# Designing an antibody Fv against a DUF2288 protein

The target is a DUF2288 domain-containing protein from Polyangiaceae.

Target sequence: MREQLAKTLGEVFWTDLRAHAVRDGVILVAADLDLLDVGEAIAANDAAKVQAWIAAGKLTKPTAEDLARWPLQLDLRFLSLVVAPFVLVRRPASPPPS

Starting Fv, numbered sequentially along each chain: VH: QVQLQESGPGLVKPSQTLSLTCSFSGFPDITGWDTVGWIRQPSGKGLEWLAHIYFDGRTVYNPSLKSRLTISKDTSKNQVSLKITSVTAADTAVYFCAHSRYYSRNFDYWGQGTLVTVSS VL: DIQMTQSTSSLSASVGDRVTITCRASQSIDNFLNWYQQKPGKAVKLLIYYASRLYSGVPSRFSGSGSGTDYTLTISSLQQEDFATYFCQQFFDYPYTFGQGTKLEIK

The predicted pose of the binder on its target:
């Protein structure tokens, strides 16, 4: 399971995530969590782990502001992991000041 | 322990609004990603998913019925309600409420169902 | 909408038999399929999630398999308490849809 999930780990652009976002399939993962650990817990239906992370604010859905802003940032990259039908995404770092 | 129980009017006249309530208790570790939803079953027929509401307030409806459905929650009473407007005989069914989670999308706990008959 | 078809509406078998119940999706659903058991007057029970994963507390005689559009629920040694109607349900896309059910009658 973990090894199979790891094959989908990588960086993508918003254009690769848009279809998932339209279907409400994007899950944002806090910087201090390993995407593979979260992916395994979701795939295993480990409610105790996943609910604890949600309660701690470490798993979130994109906000309306995120969904309005990200399509305009064409060079923004997202570290992602596919746990179909969802994609787990590291919230991207703030862009450097221009 | 997890329990869900439906309550409804039993009998509703055509063109009226059907109101259903799901009372729930015993869920450990509830988050805004938990849902209560509604599924119905006409006599001798299959199950039809109607709607669900996340405990953070977000709603999802079956598009074929969306114009007649309203789902809402009252977190202070641990209740979820469904309204169906302009009912006809086609709305006669056993109505179930059920729990799910956003990331699992299976209905792991169900109520026993409540029969609603639409008849003049 | 994704249509779920259970081609057999009722099935008769004896205690101890191996029974299979089939479910077909109108498009590939990538194993996003659940199986449920319904008995009259009782709460519906989740048996199998993600096509093949046994839900906690479900007897090991129940198993699921399949891929793409074709899925099966298997009861390896039928017991008296397994008299029920069985539904598949896809969760690949909204609206969630169910098969029409297969009623298992024990001889």
């Amino acid at each position: 399971m973990r090894e199979q999930l790891a094959k989908t780990l990588g960086e993508v652009f918003w254009t690769d995530l848009r279809a998932h976002a339209v279907r409400d399939g994007v899950i944002l993962v806090a910087a201090d969590l390993d995407l593979l650990d979260v992916g395994e817990a979701i795939a295993a239906n480990d409610a105790a782990k996943v609910q604890a992370w949600i309660a701690a604010g470490k798993l979130t859905k994109p906000t309306a502001e995120d969904l309005a802003r990200w399509p305009l940032q064409l060079d923004l990259r997202f570290l992602s992991l596919v746990v179909a039908p969802f994609v787990l995404v590291r919230r991207p770092a703030s862009p450097p000041p221009s | 322990q997890v329990q869900l129980q439906e309550s409804g009017p039993g009998l509703v006249k055509p063109s009226q609004t059907l109101s259903l309530t799901c009372s729930f208790s015993g869920f450990p570790d509830i988050t805004g990603w938990d849902t209560v939803g509604w599924i119905r079953q006409p006599s001798g027929k299959g199950l039809e998913w109607l709607a669900h509401i996340y405990f953070d307030g977000r709603t999802v409806y079956n598009p074929s019925l969306k114009s007649r459905l309203t789902i809402s929650k009252d977190t202070s009473k641990n209740q979820v309600s469904l309204k169906i407007t302009s009912v006809t005989a086609a709305d006669t069914a056993v109505y179930f409420c059920a729990h799910s989670r956003y990331y699992s999308r299976n209905f792991d706990y169900w109520g026993q169902g409540t029969l609603v008959t639409v008849s003049s | 909408d994704i249509q779920m078809t259970q081609s057999t509406s009722s099935l008769s078998a004896s205690v101890g038999d191996r029974v299979t119940i089939t479910c077909r999706a109108s498009q590939s659903i990538d194993n996003f399929l659940n199986w449920y058991q319904q008995k009259p007057g009782k709460a519906v029970k989740l048996l199998i999630y993600y096509a093949s994963r046994l839900y906690s507390g479900v007897p090991s005689r129940f198993s699921g398999s399949g891929s793409g559009t074709d899925y099966t629920l298997t009861i390896s040694s039928l017991q008296q308490e397994d008299f029920a109607t069985y539904f598949c349900q896809q969760f690949f896309d909204y609206p969630y849809t169910f098969g029409q059910g297969t009623k298992l009658e024990i001889k």

Every structure and binding outcome here comes from computation rather than experiment.

## Variant 1

True or false: would heavy p.Tyr103Trp + p.Ser104Lys + p.Arg105Asp improve on the start? False; predicted binding falls sharply.

In the starting design, heavy Tyr103 lies against target Val50, Gln51 and Ile54 and hydrogen-bonds to Gln51. Heavy Ser104 grazes target Asn45, and heavy Arg105 rests on target Phe86. The variant has no reliable pose, perhaps because CDR-H3 cannot absorb the added bulk and rearranged charges. The start remains the working design.

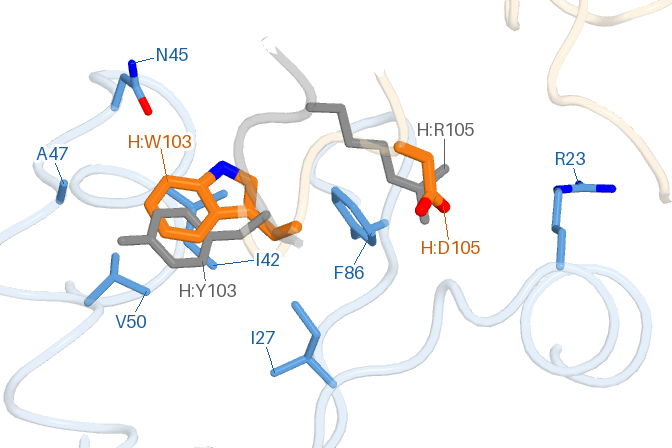
Heavy p.Tyr103Trp + p.Arg105Asp, with old side chains gray, new ones orange, and target residues including Ile42, Val50 and Phe86 blue. Here and below, any dashes link polar atoms that lie close in one sampled model; the discussion ignores those that don't recur across predictions.

## Variant 2

Is heavy p.Ser104Leu + light p.Tyr50Phe + light p.Arg53Met worth making? Probably not; binding is predicted to drop steeply.

Heavy Ser104 and light Tyr50 only brush target Asn45 and Ala84, respectively, while light Arg53 hydrogen-bonds to the backbone of target Ala43. Methionine cannot donate that bond, which may matter, although the variant cannot be placed confidently enough to check.

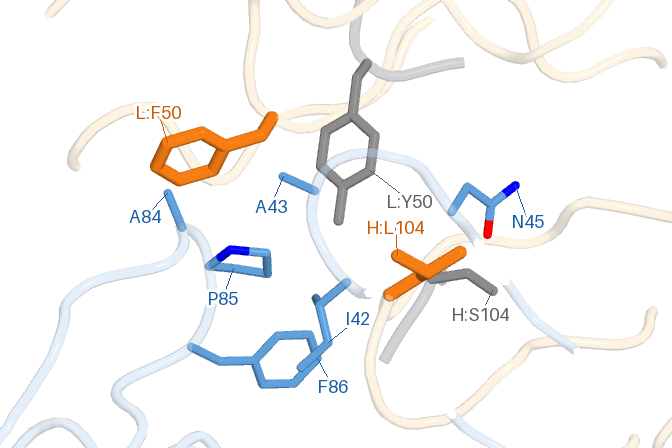
Heavy p.Ser104Leu + light p.Tyr50Phe near target Asn45, Ala84 and Pro85.

## Variant 3

Does heavy p.Asp29Gly + light p.Phe92Met weaken binding? Yes, the predicted loss is large.

Heavy Asp29 touches target Gln51 and forms a backbone hydrogen bond with it, whereas light Phe92 has no stable contact. No dependable pose emerges after the swaps. Glycine might loosen CDR-H1, but the contacts alone do not explain so large a loss.

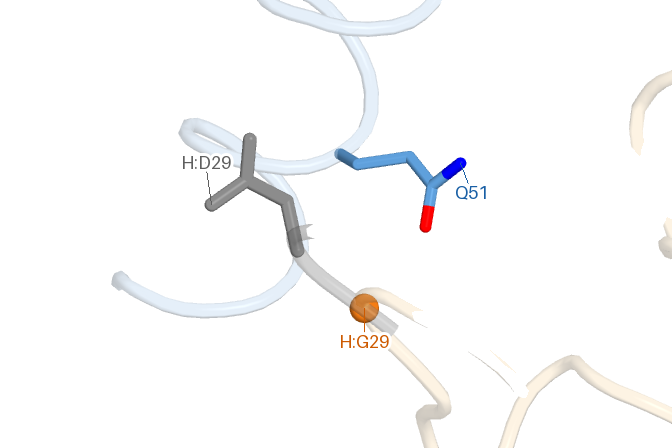
Heavy p.Asp29Gly beside target Gln51.

## Variant 4

True or false: would heavy p.Tyr102Gly + light p.Tyr49Leu + light p.Arg53Tyr favor binding? False; modelled binding is far weaker.

Heavy Tyr102 contacts target Asp24, Ile27, Lys61 and Phe86 and bonds to the Asp24 backbone. Light Tyr49 meets target Asn45, and light Arg53 bonds to target Ala43. Removing a well-surrounded ring while disturbing both light-chain contacts plausibly explains why no convincing pose remains.

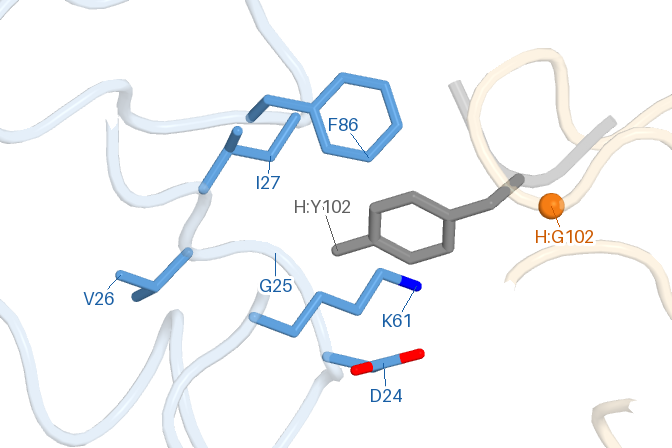
Heavy p.Tyr102Gly among target Asp24, Ile27, Lys61 and Phe86.

## Variant 5

Would heavy p.Asp56Ile + heavy p.Arg58Asp + light p.Tyr50Phe pay off? Probably not; a major loss of binding is expected.

Heavy Arg58 forms a salt bridge with target Asp24, though it sits near the positive target Lys61. Heavy Asp56 and light Tyr50 make only glancing contact. The new pose is uncertain, but aspartate at heavy 58 could turn attraction to Asp24 into repulsion.

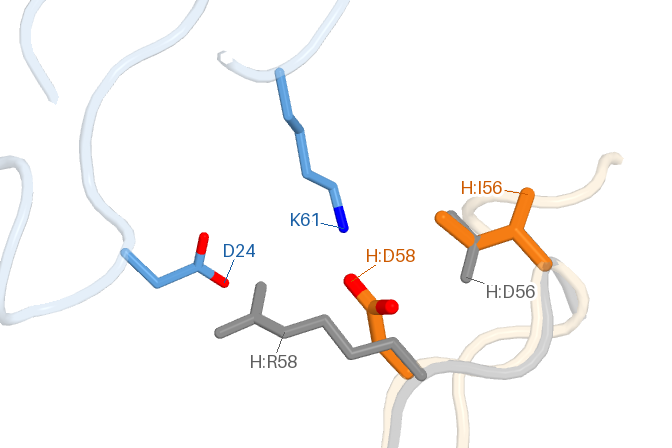
Heavy p.Arg58Asp + p.Asp56Ile, laid onto the earlier pose, with target Asp24 and Lys61.

## Variant 6

Does heavy p.Asn106Phe + light p.Phe32Val weaken binding? No, it greatly strengthens predicted binding, and both swaps enter the working design.

Heavy Phe106 packs against target Asn45, which asparagine scarcely reaches. The smaller light Val32 still contacts target Ala84 and Pro85. Heavy Tyr54 gains a hydrogen bond to target Asp24, and heavy Arg105 bonds to the target backbone at Ile42 and Ala84, although heavy Tyr102 leaves target Ile27. Redistributing bulk may seat the loops better, but neither swap can be credited alone.

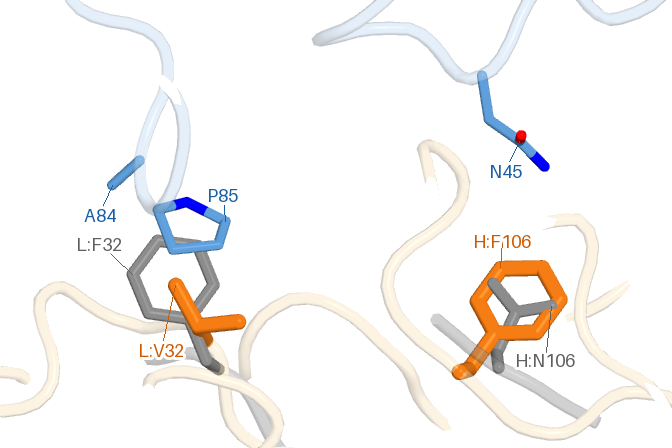
Light p.Phe32Val + heavy p.Asn106Phe with target Asn45, Ala84 and Pro85.

## Variant 7

True or false: would heavy p.Trp33Phe + p.Asp56Asn improve the new working design? False; computed binding is much poorer.

Heavy Trp33 spans target Ile27, Ile54, Leu59, Thr60 and Lys61, but phenylalanine misses Ile27 and Leu59. Heavy Asp56 now has a salt bridge to target Lys61, which neutral asparagine gives up. These conservative-looking swaps seem to cost both hydrophobic coverage and charge pairing.

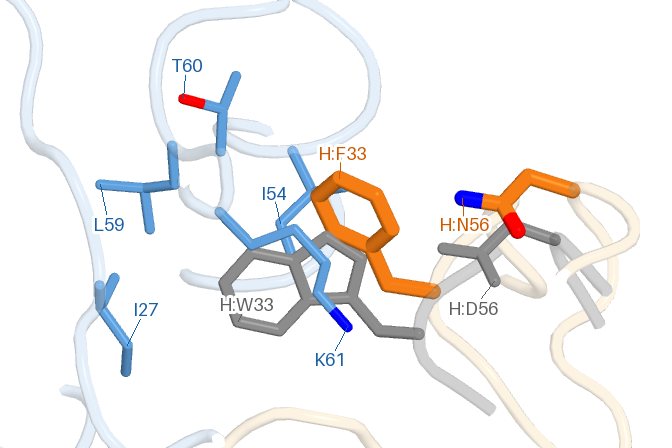
Heavy p.Trp33Phe + p.Asp56Asn against target Ile27, Ile54, Leu59 and Lys61.

## Variant 8

Is heavy p.Tyr54Ser + p.Val60Arg worthwhile? Probably, yes. A gain in binding is predicted, and both swaps are kept.

Heavy Val60 hardly reaches target Asp24, whereas the long, positive arginine forms a salt bridge with it and bonds to the backbone of target Val22. Heavy Ser54 gives up tyrosine's hydrogen bond to Asp24 and most of its contact with target Lys61. Heavy Arg58 trades its Asp24 bridge for a bond to the backbone of target Pro62. The new CDR-H2 network apparently outweighs the old.

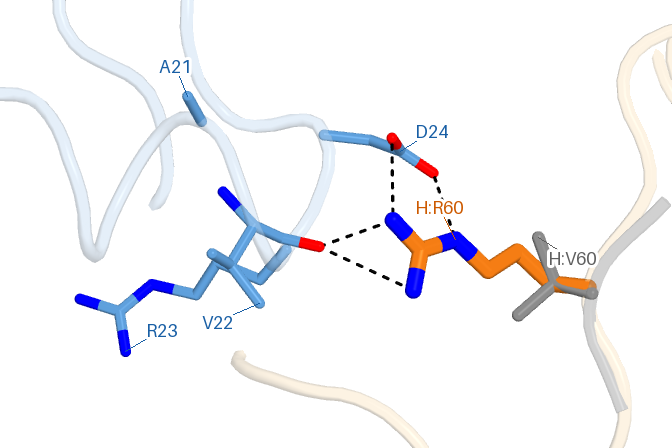
Heavy p.Val60Arg beside target Val22, Arg23 and Asp24.

## Variant 9

Does heavy p.Ser54Arg + p.Tyr102Phe + p.Phe106Arg weaken binding? Yes, severely, according to the prediction.

Heavy Arg54 bridges to target Asp24 but brings positive charge near target Lys61. Heavy Phe102 lacks tyrosine's bonds to the target backbone at Arg23 and Asp24 and moves toward target Ile42, Asn45, Ala47 and Val50. Heavy Arg106 replaces packing against Asn45 with a hydrogen bond. The whole pose shifts, suggesting that the new contacts come at the expense of a better arrangement.

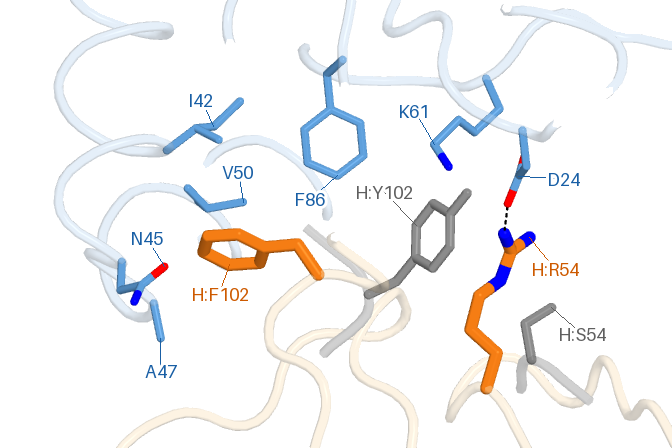
Heavy p.Tyr102Phe + p.Ser54Arg with target Asp24, Ile42, Val50 and Lys61.

## Variant 10

True or false: would heavy p.Thr31Asn + p.Ser54Arg favor binding? False; predicted binding declines.

Heavy Thr31 sits against target Gln51 and Ile54, while the more polar asparagine merely skims Ile54. Heavy Arg54 again pairs with target Asp24 close to Lys61, and heavy Asp29 loses its backbone bond to Gln51. Poorer packing and charge repulsion may both contribute.

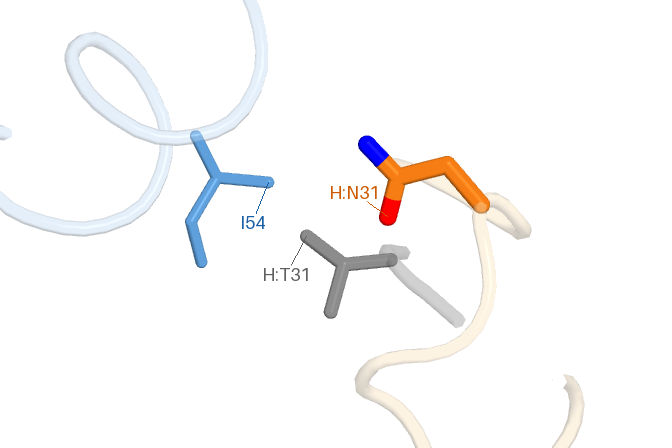
Heavy p.Thr31Asn near target Ile54, with the old binder laid onto the new pose.

## Variant 11

Is heavy p.Trp33Tyr + light p.Tyr94Phe a good trade? Probably not; binding is expected to fall.

Heavy Tyr33 gains a bond to the backbone of target Lys61 but, like phenylalanine, misses target Ile27 and Leu59. Light Phe94 stays against target Arg23 while losing tyrosine's packing and hydrogen bond with target Asp24. The new bond appears too little to offset these losses.

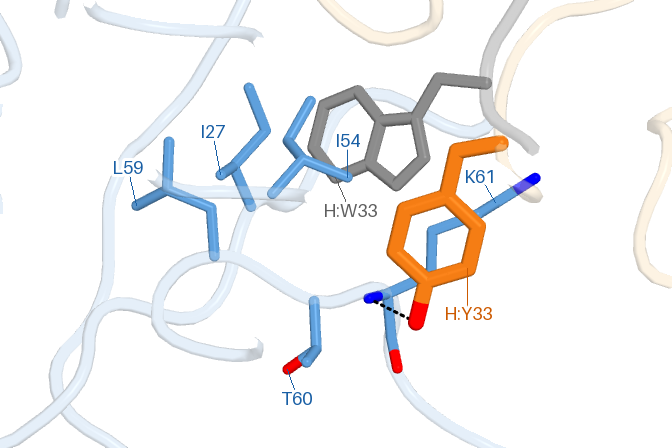
Heavy p.Trp33Tyr against target Ile27, Leu59 and Lys61.

## Variant 12

Does heavy p.Tyr103Gly + light p.Tyr49Asn + light p.Arg53Lys hurt binding? Yes, modelled binding suffers greatly.

Heavy Tyr103 covers target Val50, Gln51 and Ile54, light Tyr49 meets target Asn45, and light Arg53 bonds to the backbone of target Ala43. None of the replacements holds a steady contact, and the pose moves. The smaller side chains probably lack the reach, even where lysine preserves the charge.

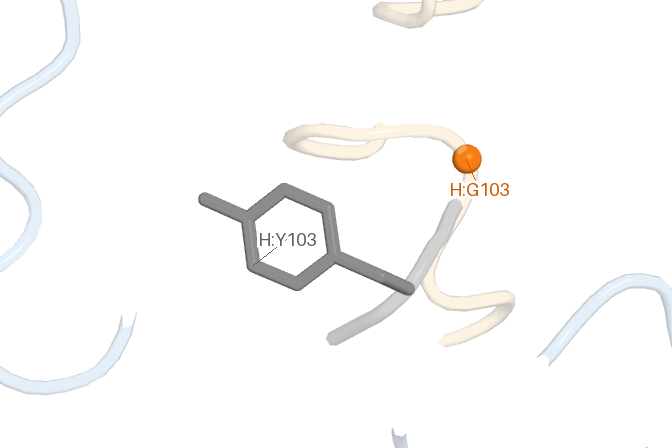
Heavy p.Tyr103Gly, with the old binder laid onto the new pose and no target residue close enough to draw.

## Variant 13

True or false: would heavy p.Trp33Gln + light p.Tyr49Thr help binding? False; a steep decline is predicted.

Smaller polar residues replace the indole covering target Ile27, Ile54 and Leu59 and the framework ring beside target Asn45. No trustworthy pose results, consistent with that hydrophobic patch needing a broad ring, though the two effects cannot be separated.

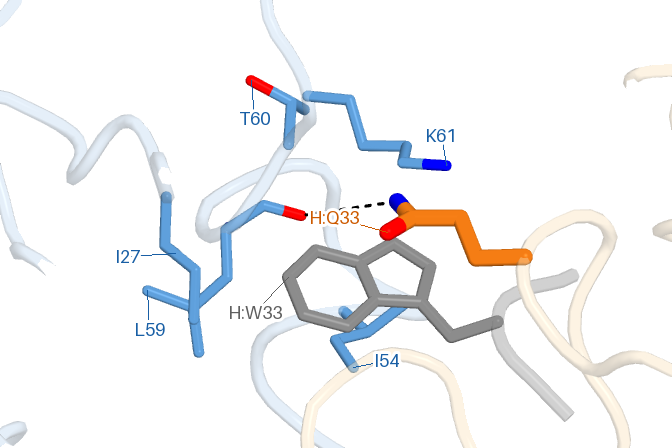
Heavy p.Trp33Gln with target Ile27, Ile54 and Leu59.

## Variant 14

Is heavy p.Asp29Asn + heavy p.Arg101Tyr + light p.Phe91Met worth making? Probably, yes. Predicted binding improves, and all three swaps join the working design.

Heavy Tyr101 keeps arginine's contact with target Gln51 and adds target Ala47. Heavy Asn29 preserves the backbone bond to Gln51, while light Met91 gives up only a faint touch on target Pro85. A ring lying against the target helix is a plausible source of the gain, but it is not tested alone.

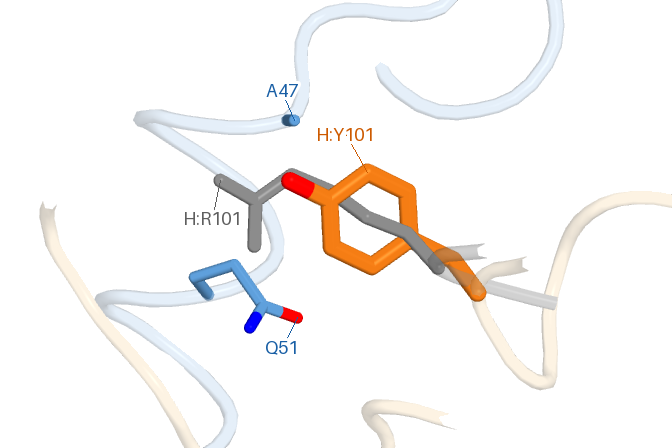
Heavy p.Arg101Tyr beside target Ala47 and Gln51.

## Variant 15

Does heavy p.Asp34Gln + p.Tyr101Leu weaken binding? Yes, it is predicted to.

Heavy Gln34 loses aspartate's hydrogen bond to target Gln51. Heavy Leu101 leaves target Ala47 and only grazes Gln51. Heavy Asn29 and Thr31 lose their bonds to that glutamine too, which suggests that the contacts around it support one another.

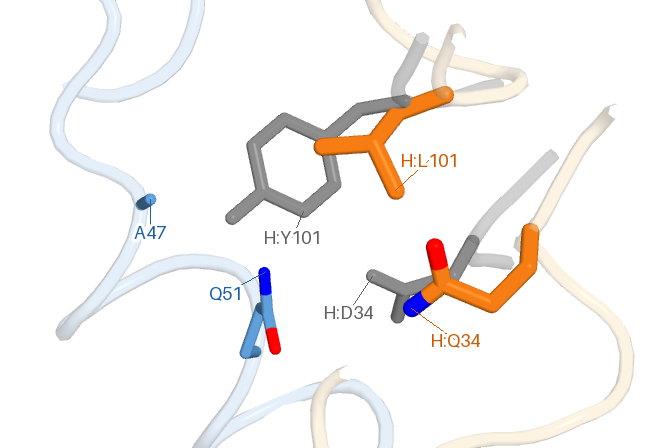
Heavy p.Tyr101Leu + p.Asp34Gln near target Ala47 and Gln51.

## Variant 16

True or false: would heavy p.Thr31Phe + p.Arg58Met improve on the working design? False; computed binding is weaker.

Heavy Phe31 retains target Ile54 but loses threonine's packing and hydrogen bond with target Gln51. Heavy Met58 removes a like charge near target Lys61, along with arginine's packing there and its bond to the backbone of target Pro62. Heavy Arg60 also loses its bond to target Val22. Any relief from repulsion seems outweighed.

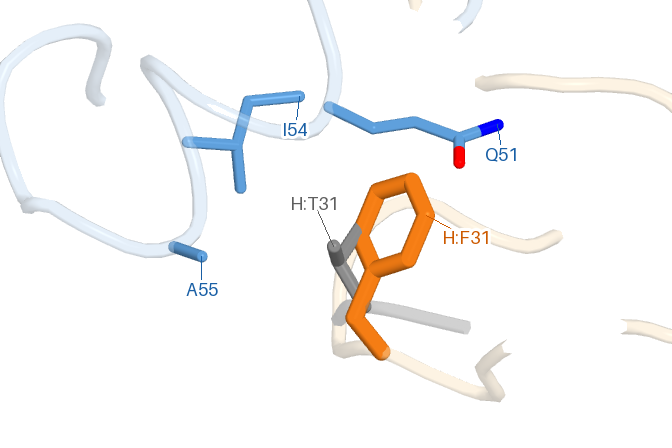
Heavy p.Thr31Phe with target Gln51, Ile54 and Ala55.

## Variant 17

Would heavy p.Tyr102Met + light p.Phe92Glu + light p.Asp93Arg pay off? Probably not; binding is predicted to fall.

Heavy Met102 keeps target Lys61 and adds a backbone bond to it, but leaves target Asp24. Light Phe92 and Asp93 both rest against target Arg23. After the swaps, light Glu92 forms a salt bridge with it while light Arg93 puts a like charge nearby, possibly cancelling the benefit.

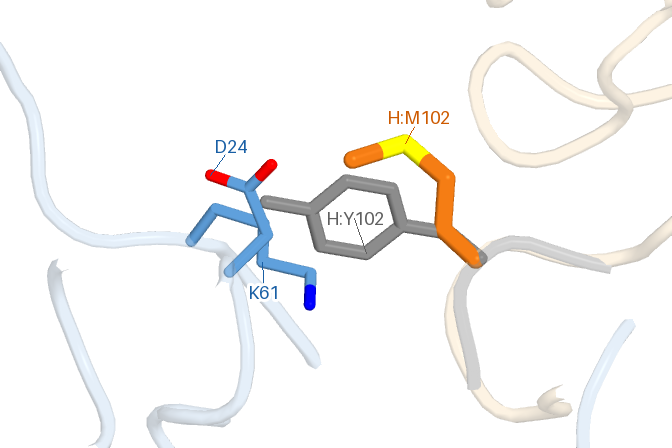
Heavy p.Tyr102Met near target Asp24 and Lys61.

## Variant 18

Does heavy p.Arg60Ala + p.Tyr101Gly weaken binding? Yes, by a wide predicted margin.

Heavy Ala60 loses the salt bridge to target Asp24 and the bond to target Val22. Heavy Gly101 loses target Ala47 and Gln51, and heavy Asn29, Thr31 and Asp34 all stop bonding to Gln51. Trimming both side chains likely loosens two parts of the interface at once.

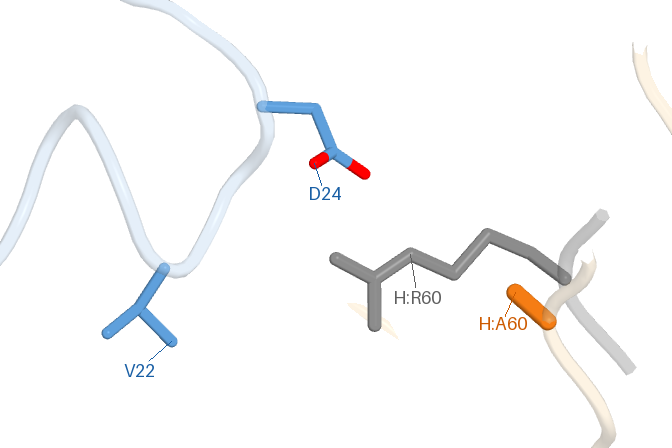
Heavy p.Arg60Ala beside target Val22 and Asp24.

## What this target wants from a binder

The best design is variant 14, with far better predicted binding than the start and a confidently modelled interface. It carries heavy p.Asp29Asn + p.Tyr54Ser + p.Val60Arg + p.Arg101Tyr + p.Asn106Phe and light p.Phe32Val + p.Phe91Met.

Final sequence: VH: QVQLQESGPGLVKPSQTLSLTCSFSGFPNITGWDTVGWIRQPSGKGLEWLAHISFDGRTRYNPSLKSRLTISKDTSKNQVSLKITSVTAADTAVYFCAHSYYYSRFFDYWGQGTLVTVSS VL: DIQMTQSTSSLSASVGDRVTITCRASQSIDNVLNWYQQKPGKAVKLLIYYASRLYSGVPSRFSGSGSGTDYTLTISSLQQEDFATYFCQQMFDYPYTFGQGTKLEIK

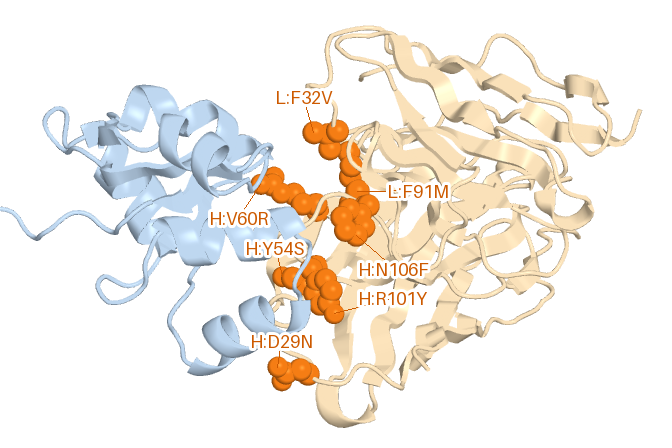
The final complex, with the target pale blue, the binder pale orange and side chains that differ from the start as orange spheres.

Because every variant combines swaps, preferences at single positions are inferences. The predictions favor tryptophan at heavy 33, broad enough to cover target Ile27, Ile54 and Leu59. Around target Gln51, they favor tyrosines at heavy 101 and 103, with hydrogen bonds from heavy Thr31, Asp34 and the backbone at heavy 29.

At the target's charged residues, they favor heavy Arg60, heavy Tyr102 and light Tyr94 around Asp24, and an acidic heavy Asp56 with a small, polar heavy Ser54 facing Lys61. Arginines at heavy 58, heavy 105 and light 53 supply bonds to the target backbone. The largest predicted gain comes from pairing an aromatic heavy Phe106 with a compact light Val32.

The predictions disfavor shrinking heavy Trp33, putting glycine at contact positions, removing hydrogen-bonding hydroxyls from heavy Tyr102 or light Tyr94, and adding positive charge beside target Lys61 or Arg23. A new salt bridge appears to help only when the surrounding fit survives.